Biochemist: The target is a HAD family hydrolase from Gammaproteobacteria: MLALLQGKRMYALFDLDGTVHDKAQSLKACAESMHNKFLDSGGDANQFIDEFVKENCIIQPKAKVFENLASKFNIEPDIEANMLKYFDESFQNYSKRFDGVLECMNYLKGEGVKIACVTNGRGFFQRNKIKALGLECFFDVIVTSGELSIKKPDPIIFNAALEKLGASSDNSVFIGDNLKADMEPSKKLGMRTIWVNNKSNLKPEFVDYKLSSFSEFRDIWQAITRR

The starting design is a minibinder of 89 residues: GLEKVLEIIEDMTDDEDIASVLYFALKNQGDEEKAKKILEAFRKKPGYLQDVKDLYEEYKDNFEKDFVEFIERFIDSLENGGYDFILNQ

Structure prediction before any mutation:
């Protein structure tokens, strides 16, 4: 009934990591737990937490991250190995949302918008992260590259999400933080684009909107969907 | 361990996971059994060759030289069906 009264329904497709999942805050929470569990009260927790977040934000082998931390903080090899194991088993449990994401999701649901998540990553791992974020109930569709065996920026993963939503690209908006994996391919498919970035003052010309904080989301959404 | 790494390879799409698996392979290239099992797991997924090449091209200037050289040998082994990355240890 709503679709007949209003014409075309609008659809939102979200990336997960770096878009609704706050990796830095998630790493901070994990680092606090790891310091408490494995490192004695004699050390400055803030120095460890800062370095842990810094090292885990560089693309590098995870074992190398823990080698670097062990060197800097004089961590014994047994403890280093246990810390890596703990990270592998537990990191998704420390998942944090960016501020305003819940309000954004509630707003979209209140507007009758169907929502998908399109994420590169292992299916079980990404689904557990979505659950830990408290976002599972908002996503009508969840597509992971691990389950599909095709990853962003390949257009097939975007089209799979659109098909499962019953959407077309011309009435869909993609929200993501990665220019090459999210913004370029979704734009090429004819979607509207919202680039999540709080670090750069510059928006690439091909991107329709830049989102620096989810407090801006409603105004941007209304500008896109205004008929 | 190897069993965990083989599980990751089955579903691997994240650059951090790819880098971590390849680094495990580097650290274990002297263990012929482990190295062969890792290479064979990669060969089961045709798209993985391109994924490793993409990782290499994006991050080769940021990784340590021995790791970059290992990735080059690993790519050669994937392309040519051999085990050259083991023999050059």
């Amino acid at each position: 009934m709503l679709a007949l009264l209003q014409g075309k329904r609008m659809y939102a497709l979200f990336d997960l990591d770096g878009t609704v999942h706050d990796k830095a805050q998630s790493l901070k929470a994990c680092a606090e737990s790891m310091h408490n569990k494995f490192l004695d009260s004699g050390g400055d927790a803030n120095q460890f937490i800062d370095e842990f977040v810094k090292e885990n934000c560089i693309i590098q082998p995870k074992a190398k991250v823990f080698e670097n931390l062990a060197s800097k903080f004089n961590i014994e090899p047994d403890i280093e190995a246990n810390m890596l194991k703990y990270f592998d088993e537990s990191f998704q449990n420390y998942s944090k949302r960016f501020d305003g994401v819940l309000e954004c999701m509630n707003y979209l649901k209140g507007e009758g918008v169907k929502i998908a998540c399109v994420t590169n990553g292992r299916g079980f791992f990404q689904r557990n992260k979505i659950k830990a974020l408290g976002l599972e109930c908002f996503f009508d569709v969840i597509v992971t590259s691990g389950e599909l065996s095709i990853k962003k920026p390949d257009p097939i993963i975007f089209n799979a999400a659109l098909e499962k939503l019953g959407a077309s690209s011309d009435n869909s908006v993609f929200i993501g933080d990665n220019l090459k994996a999210d913004m370029e391919p979704s734009k090429k498919l004819g979607m509207r684009t919202i680039w999540v970035n709080n670090k750069s003052n510059l928006k690439p010309e091909f991107v329709d909107y830049k989102l620096s904080s989810f407090s801006e989301f409603r105004d941007i959404w209304q500008a896109i969907t205004r008929r | 361990g190897l069993e965990k790494v083989l599980e990751i390879i089955e579903d691997m799409t994240d650059d951090e996971d790819i880098a971590s698996v390849l680094y495990f392979a580097l650290k274990n290239q002297g263990d012929e059994e482990k190295a062969k099992k890792i290479l064979e797991a990669f060969r089961k997924k045709p798209g993985y060759l391109q994924d490793v090449k993409d990782l290499y091209e994006e991050y080769k200037d940021n990784f340590e030289k021995d790791f970059v050289e290992f990735i080059e040998r690993f790519i050669d082994s994937l392309e040519n069906g051999g085990y050259d990355f083991i023999l050059n240890q």

Where do they meet?

Structural biologist: The structures and binding effects are all computed rather than measured, so they may be mistaken. One part of the site is the target's loop from Ile58 to Pro61 and the helix after it. The binder's Ala19, Tyr23 and Phe67 gather around Pro61, its Tyr59 rests on Ile59, and its Ser20 hydrogen-bonds to the backbone of Lys62. Another part, around target Arg122 and Ser145, receives binder Asp11 and Thr13. Salt bridges join binder Glu16, Asp17, Asp51 and Glu64 to target Lys23, Arg122, Lys151 and Lys64, respectively.

Biochemist: With that design as the baseline, how does a candidate with T13S and Y23M fare?

Structural biologist: The pair is predicted to be severely damaging. Binder Thr13, in a loop, hydrogen-bonds to target Ser145 and the Gly121 backbone. Binder Tyr23, in helix 2, lies against target Pro61 and Ala63 and hydrogen-bonds to Glu67. Serine lacks threonine's methyl, and methionine has neither ring nor hydroxyl. Either loss could matter, but the candidate has no reliable placement to inspect.

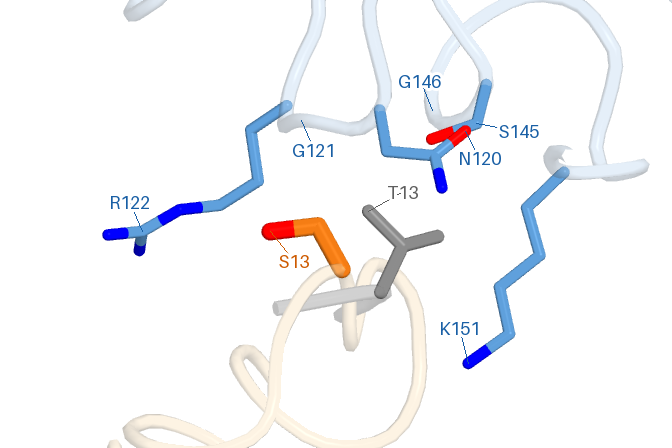
T13S is shown near target Gly121, Ser145 and Lys151, with the old side chain gray, the new one orange and target residues blue. Dashes in these pictures mark polar contacts in a single prediction; the description keeps to bonds found in a majority of the models.

Biochemist: What about S20A alone?

Structural biologist: That is predicted to be damaging, so the baseline stands. Alanine removes the hydroxyl with which this helix 2 position can bond to the backbone of target Lys62. The binding arrangement becomes uncertain, which suggests that this small polar contact helps position the helix.

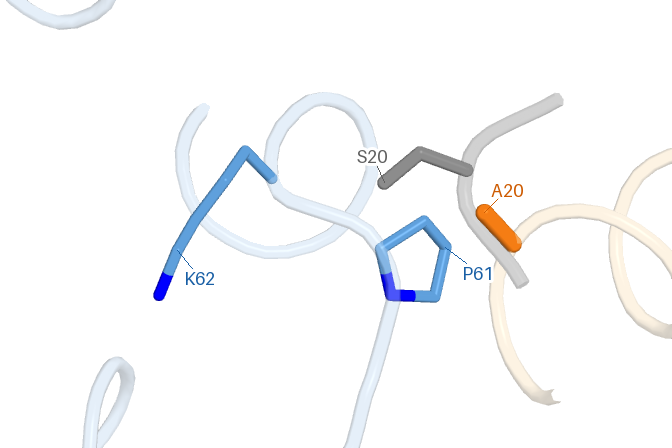
S20A is shown beside target Pro61 and Lys62.

Biochemist: And D11H, F63L and E64S together?

Structural biologist: They are also predicted to be damaging. In the baseline, Asp11 of helix 1 leans on target Arg122. In a binder loop, Phe63 grazes target Ile59 and Gln60, and Glu64 pairs with target Lys64. Removing acids that face basic residues is a plausible cost, though the new contacts are uncertain and no change is isolated.

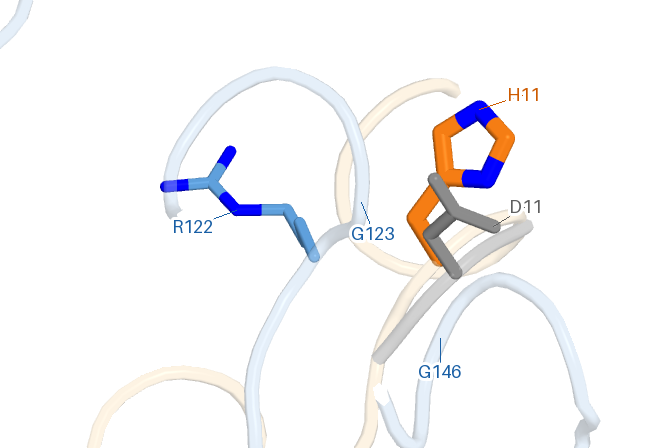
D11H is overlaid on the earlier design's pose, near target Arg122, Gly123 and Gly146.

Biochemist: What happens with D11Q, D17S and F63L?

Structural biologist: This candidate is predicted to be highly damaging, and it cannot be placed with confidence. Serine cannot keep the salt bridge from Asp17, in binder helix 2, to target Arg122, and glutamine neutralizes the nearby binder Asp11. The arginine may need acidic partners, although F63L could contribute here as in the previous candidate.

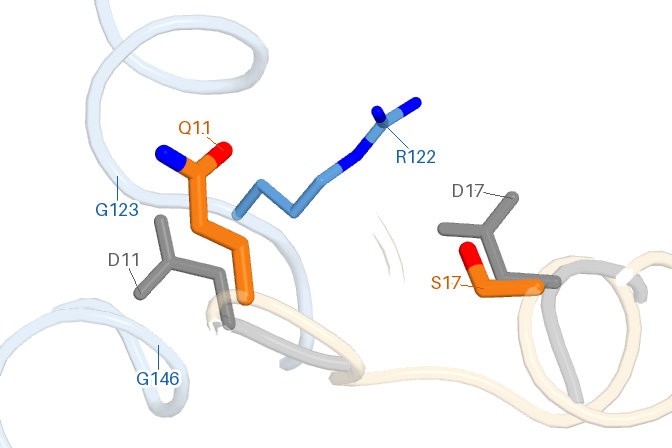
D11Q and D17S are overlaid on the earlier pose, with target Arg122, Gly123 and Gly146.

Biochemist: How does K34T do?

Structural biologist: It is predicted to be strongly advantageous, and it enters the baseline. Position 34 is in binder helix 3, where neither lysine nor threonine keeps a contact with the target. The interface contacts don't explain the gain.

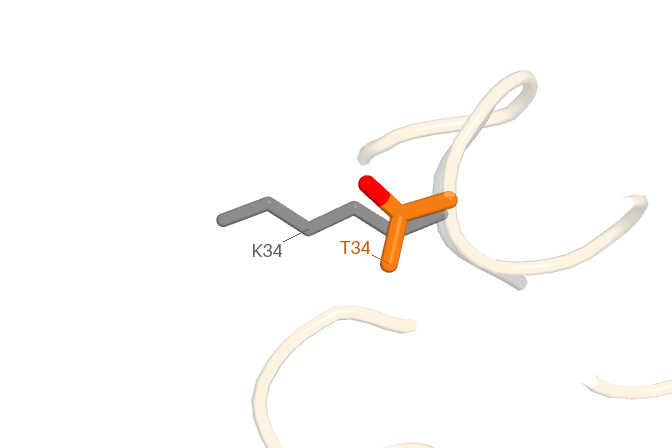
K34T is shown with no target residue close enough to draw.

Biochemist: What comes of adding D15S, A19H and S20P?

Structural biologist: The prediction is that they are very damaging. All lie in binder helix 2, where Asp15 brushes target Ile59, Ala19 sits against Pro61, and Ser20 bonds to the Lys62 backbone. Proline cannot make that bond and tends to distort helices, while histidine brings a polar ring to a nonpolar contact. With no dependable pose, those remain possible reasons only.

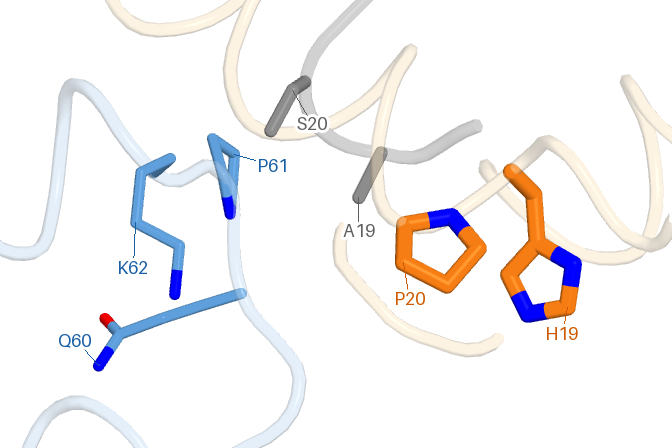
S20P and A19H are overlaid on the earlier pose, beside target Gln60, Pro61 and Lys62.

Biochemist: And K4Y with S20D?

Structural biologist: Together they are predicted to be advantageous, and both are carried forward. Binder Asp20 keeps the hydrogen bond to the backbone of target Lys62 and now also nestles against that residue. A short carboxylate is well suited to accepting a bond from a backbone amide. In binder helix 1, position 4 trades a faint contact with target Asp88 for one with Arg122. Elsewhere, binder Asn62 settles against target Ile58. The credit cannot be divided between the changes.

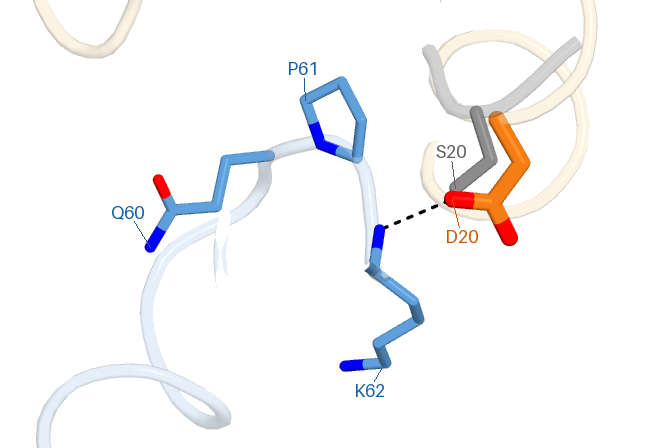
S20D is shown with target Gln60, Pro61 and Lys62.

Biochemist: How about V5A, I8K and A19L?

Structural biologist: This set is predicted to be advantageous and becomes the baseline. Where binder Ala19 meets only target Pro61, leucine spreads across Ile59, Gln60 and Pro61, plausibly burying more of the loop. In binder helix 1, position 5 has no lasting target contact either way. Binder Lys8 lies against target Arg122, as isoleucine does, but brings like charges together. Leucine is the most appealing explanation, though it isn't tested alone.

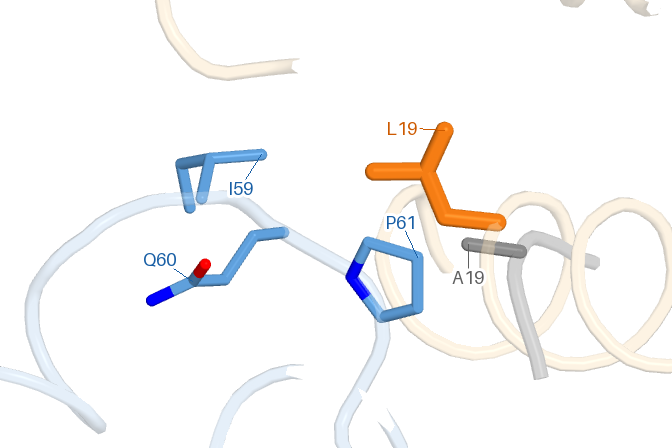
A19L is shown against target Ile59, Gln60 and Pro61.

Biochemist: What do F24Y and Q29K do?

Structural biologist: They are predicted to be tolerated, with no real difference, and aren't kept. Neither binder position, 24 in helix 2 or 29 in a loop, steadily touches the target before or after. The charge of binder Lys8 is no longer close to target Arg122, without evident benefit.

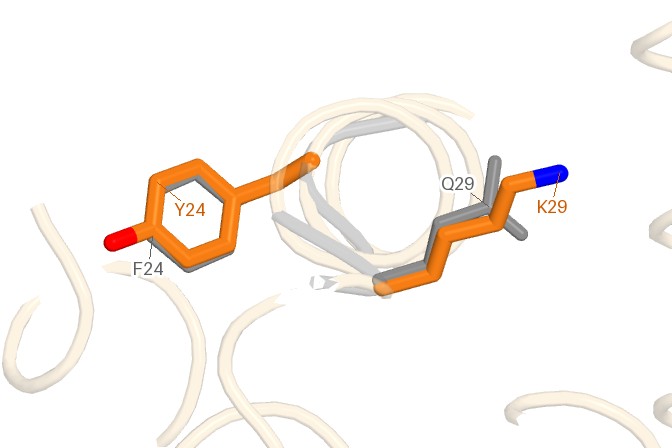
F24Y and Q29K are shown with no target residue near enough to draw.

Biochemist: And A35S with K37E?

Structural biologist: That combination is predicted to be damaging. Both sit in binder helix 3, and neither old nor new side chains engage the target. Yet binder Glu16 loses its packing against target Ile59, and binder Asn62 loses contact with target Ile58 and its hydrogen bond to the Ile59 backbone. An indirect shift in how the binder sits may be responsible.

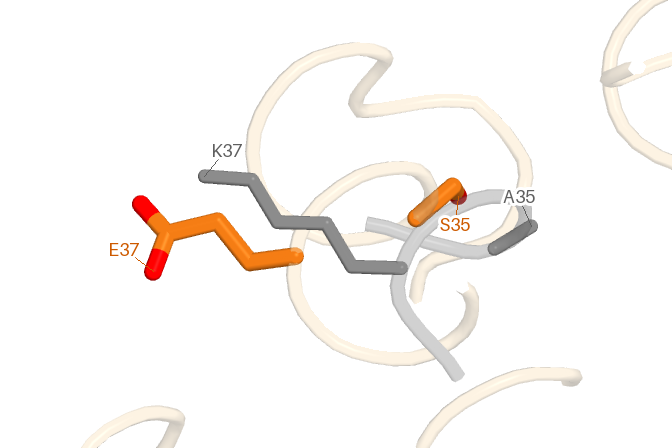
A35S and K37E are shown with no target residue within drawing range.

Biochemist: What about K45H, Y59V and N62F?

Structural biologist: They are predicted to be severely damaging, leaving no trustworthy pose. Tyr59 and Asn62, in binder helix 4, hold the target's Ile58 and Ile59. Valine has much less reach than tyrosine, and phenylalanine's side chain cannot replace asparagine's hydrogen bond, so that hold may fail. Binder Lys45, in a loop, only skims target Ser149, but its change could count too.

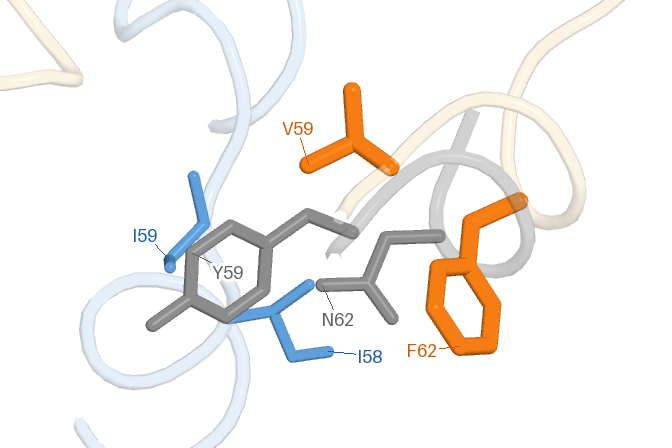
N62F and Y59V are shown beside target Ile58 and Ile59.

Biochemist: How does a candidate with M12D, K27Y and D51Q compare?

Structural biologist: It is predicted to be highly damaging. Binder Lys27, in helix 2, has a salt bridge to target Glu67, which tyrosine reduces to a hydrogen bond. Binder Asp51, in helix 4, pairs with target Lys151, which glutamine hardly reaches. The binder's loop residue Asp12 does fit against target Ser145 and Ser149, where methionine only brushes Ser145. The lost charge pairs may outweigh that, or the aspartate may carry its own cost.

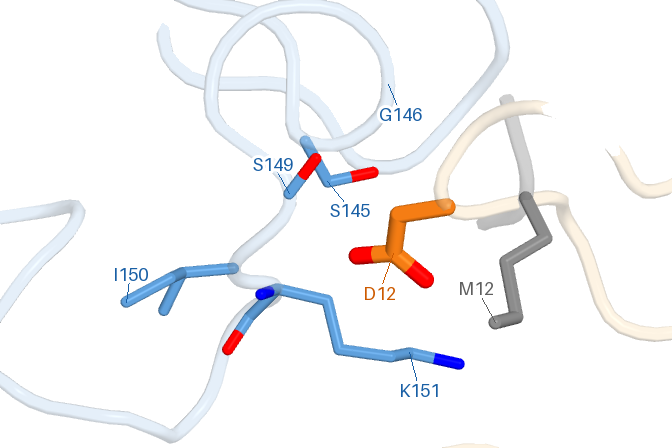
M12D is shown near target Ser145, Ser149 and Lys151.

Biochemist: What does K37E do by itself?

Structural biologist: Alone it is predicted to be tolerated, and the baseline is unchanged. This helix 3 position still makes no stable target contact, and the charges of binder Lys8 and target Arg122 again separate to no clear effect. The earlier setback therefore seems to come from A35S, alone or combined with K37E.

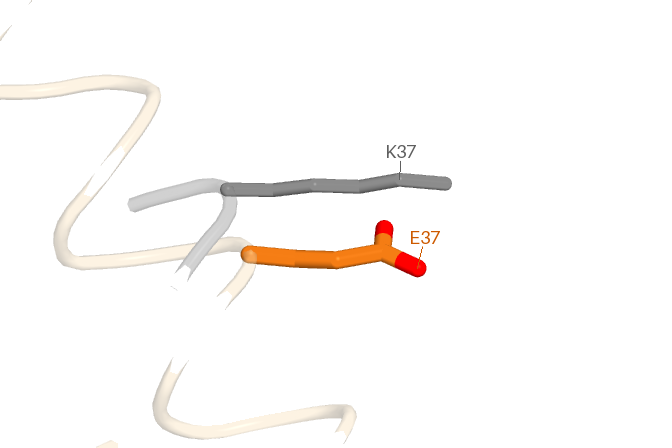
K37E is shown with no target residue close enough to include.

Biochemist: And E10R with E64R?

Structural biologist: These reversals are predicted to be very damaging. Binder Glu64 lies against target Lys64 in a salt bridge, whereas arginine puts a positive charge beside that lysine. In binder helix 1, position 10 loses its slight touch on target Ser149. Turning attraction into repulsion at position 64 is the likelier cause, though the changes aren't separated.

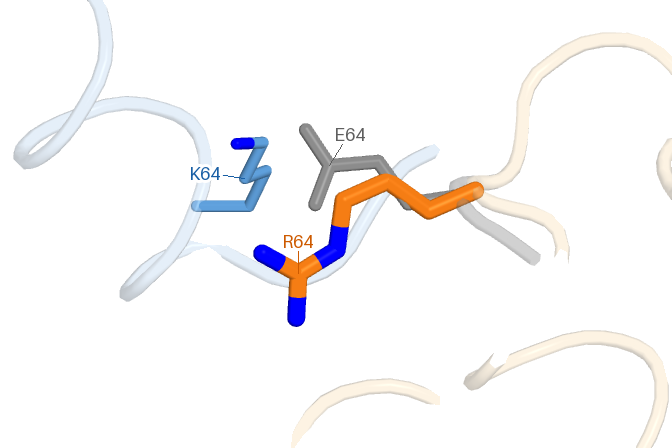
E64R is shown with target Lys64.

Biochemist: What happens with E10R, E16T and D20Y?

Structural biologist: The set is predicted to be severely damaging, and its placement is unresolved. Besides the reversal at position 10, it removes the salt bridges from Glu16, in binder helix 2, to target Lys23 and Lys62. It also puts a large ring where binder Asp20 meets the Lys62 backbone. Lost charge pairing and crowding are both reasonable suspects.

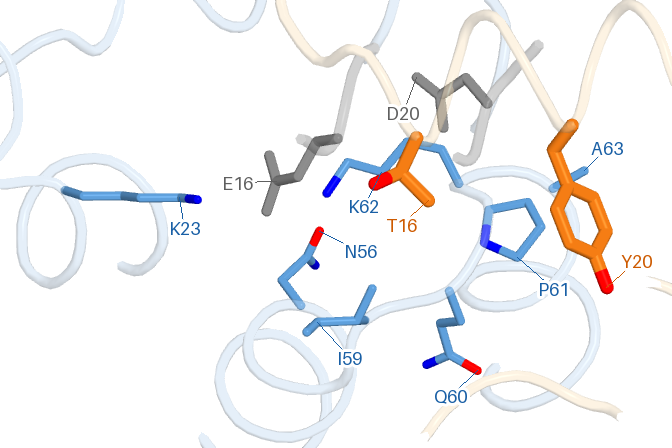
E16T and D20Y are shown near target Lys23, Ile59, Pro61 and Lys62.

Biochemist: How does Q29K fare on its own?

Structural biologist: It is predicted to be tolerated, essentially neutral, and isn't adopted. Neither glutamine nor lysine in this binder loop holds a target contact, consistent with the result alongside F24Y.

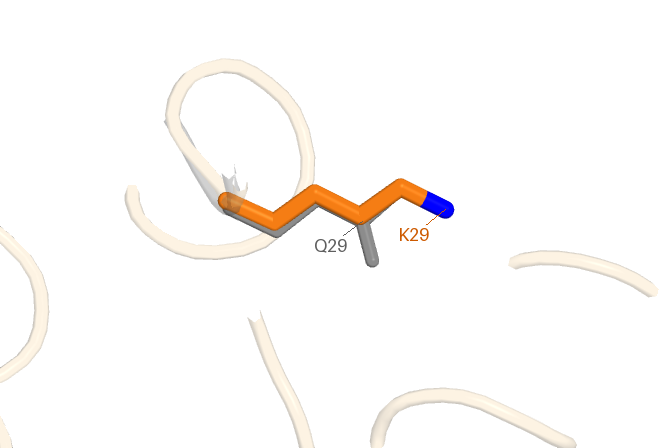
Q29K is shown with no target residue near enough to include.

Biochemist: Which design comes out best overall?

Structural biologist: The one carrying K4Y, V5A, I8K, A19L, S20D and K34T: GLEYALEKIEDMTDDEDILDVLYFALKNQGDEETAKKILEAFRKKPGYLQDVKDLYEEYKDNFEKDFVEFIERFIDSLENGGYDFILNQ

It is predicted to be far better than the start, with a confidently modelled interface. Here binder Tyr4 rests on target Asp88 and hydrogen-bonds to Arg122, and the backbones of binder Asp11 and target Gly146 are hydrogen-bonded.

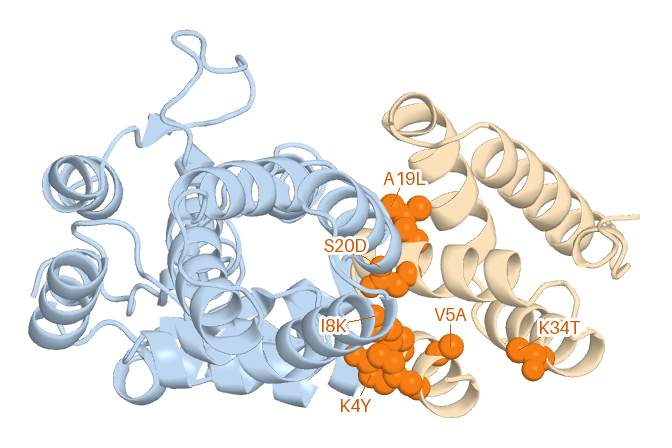
The final complex shows the target in pale blue and the binder in pale orange, with side chains that differ from the start as orange spheres.

Biochemist: So what does this target want from a binder?

Structural biologist: The predictions favor nonpolar and aromatic cover for the target's Ile58 to Pro61 loop, supplied by binder Leu19, Tyr23, Tyr59, Phe63 and Phe67. Beside that patch they favor short polar side chains that bond to the target's backbone, as binder Asp20 and Asn62 do. On the other part of the site, binder Thr13 sits against target Ser145.

They also favor complementary charges: binder Glu16 for target Lys23 and Lys62, Asp17 for Arg122, Asp51 for Lys151, Glu64 for Lys64, and Lys27 for Glu67. Threonine at binder position 34 is favored for reasons the contacts don't reveal, while lysine at 29 or glutamate at 37 makes little difference.

They argue against neutralizing or reversing the paired charges, removing the rings at binder positions 23 and 59, and putting alanine, proline or a bulky ring at 20. Of those warnings, only the one about alanine rests on a single change; the others are inferred from combinations.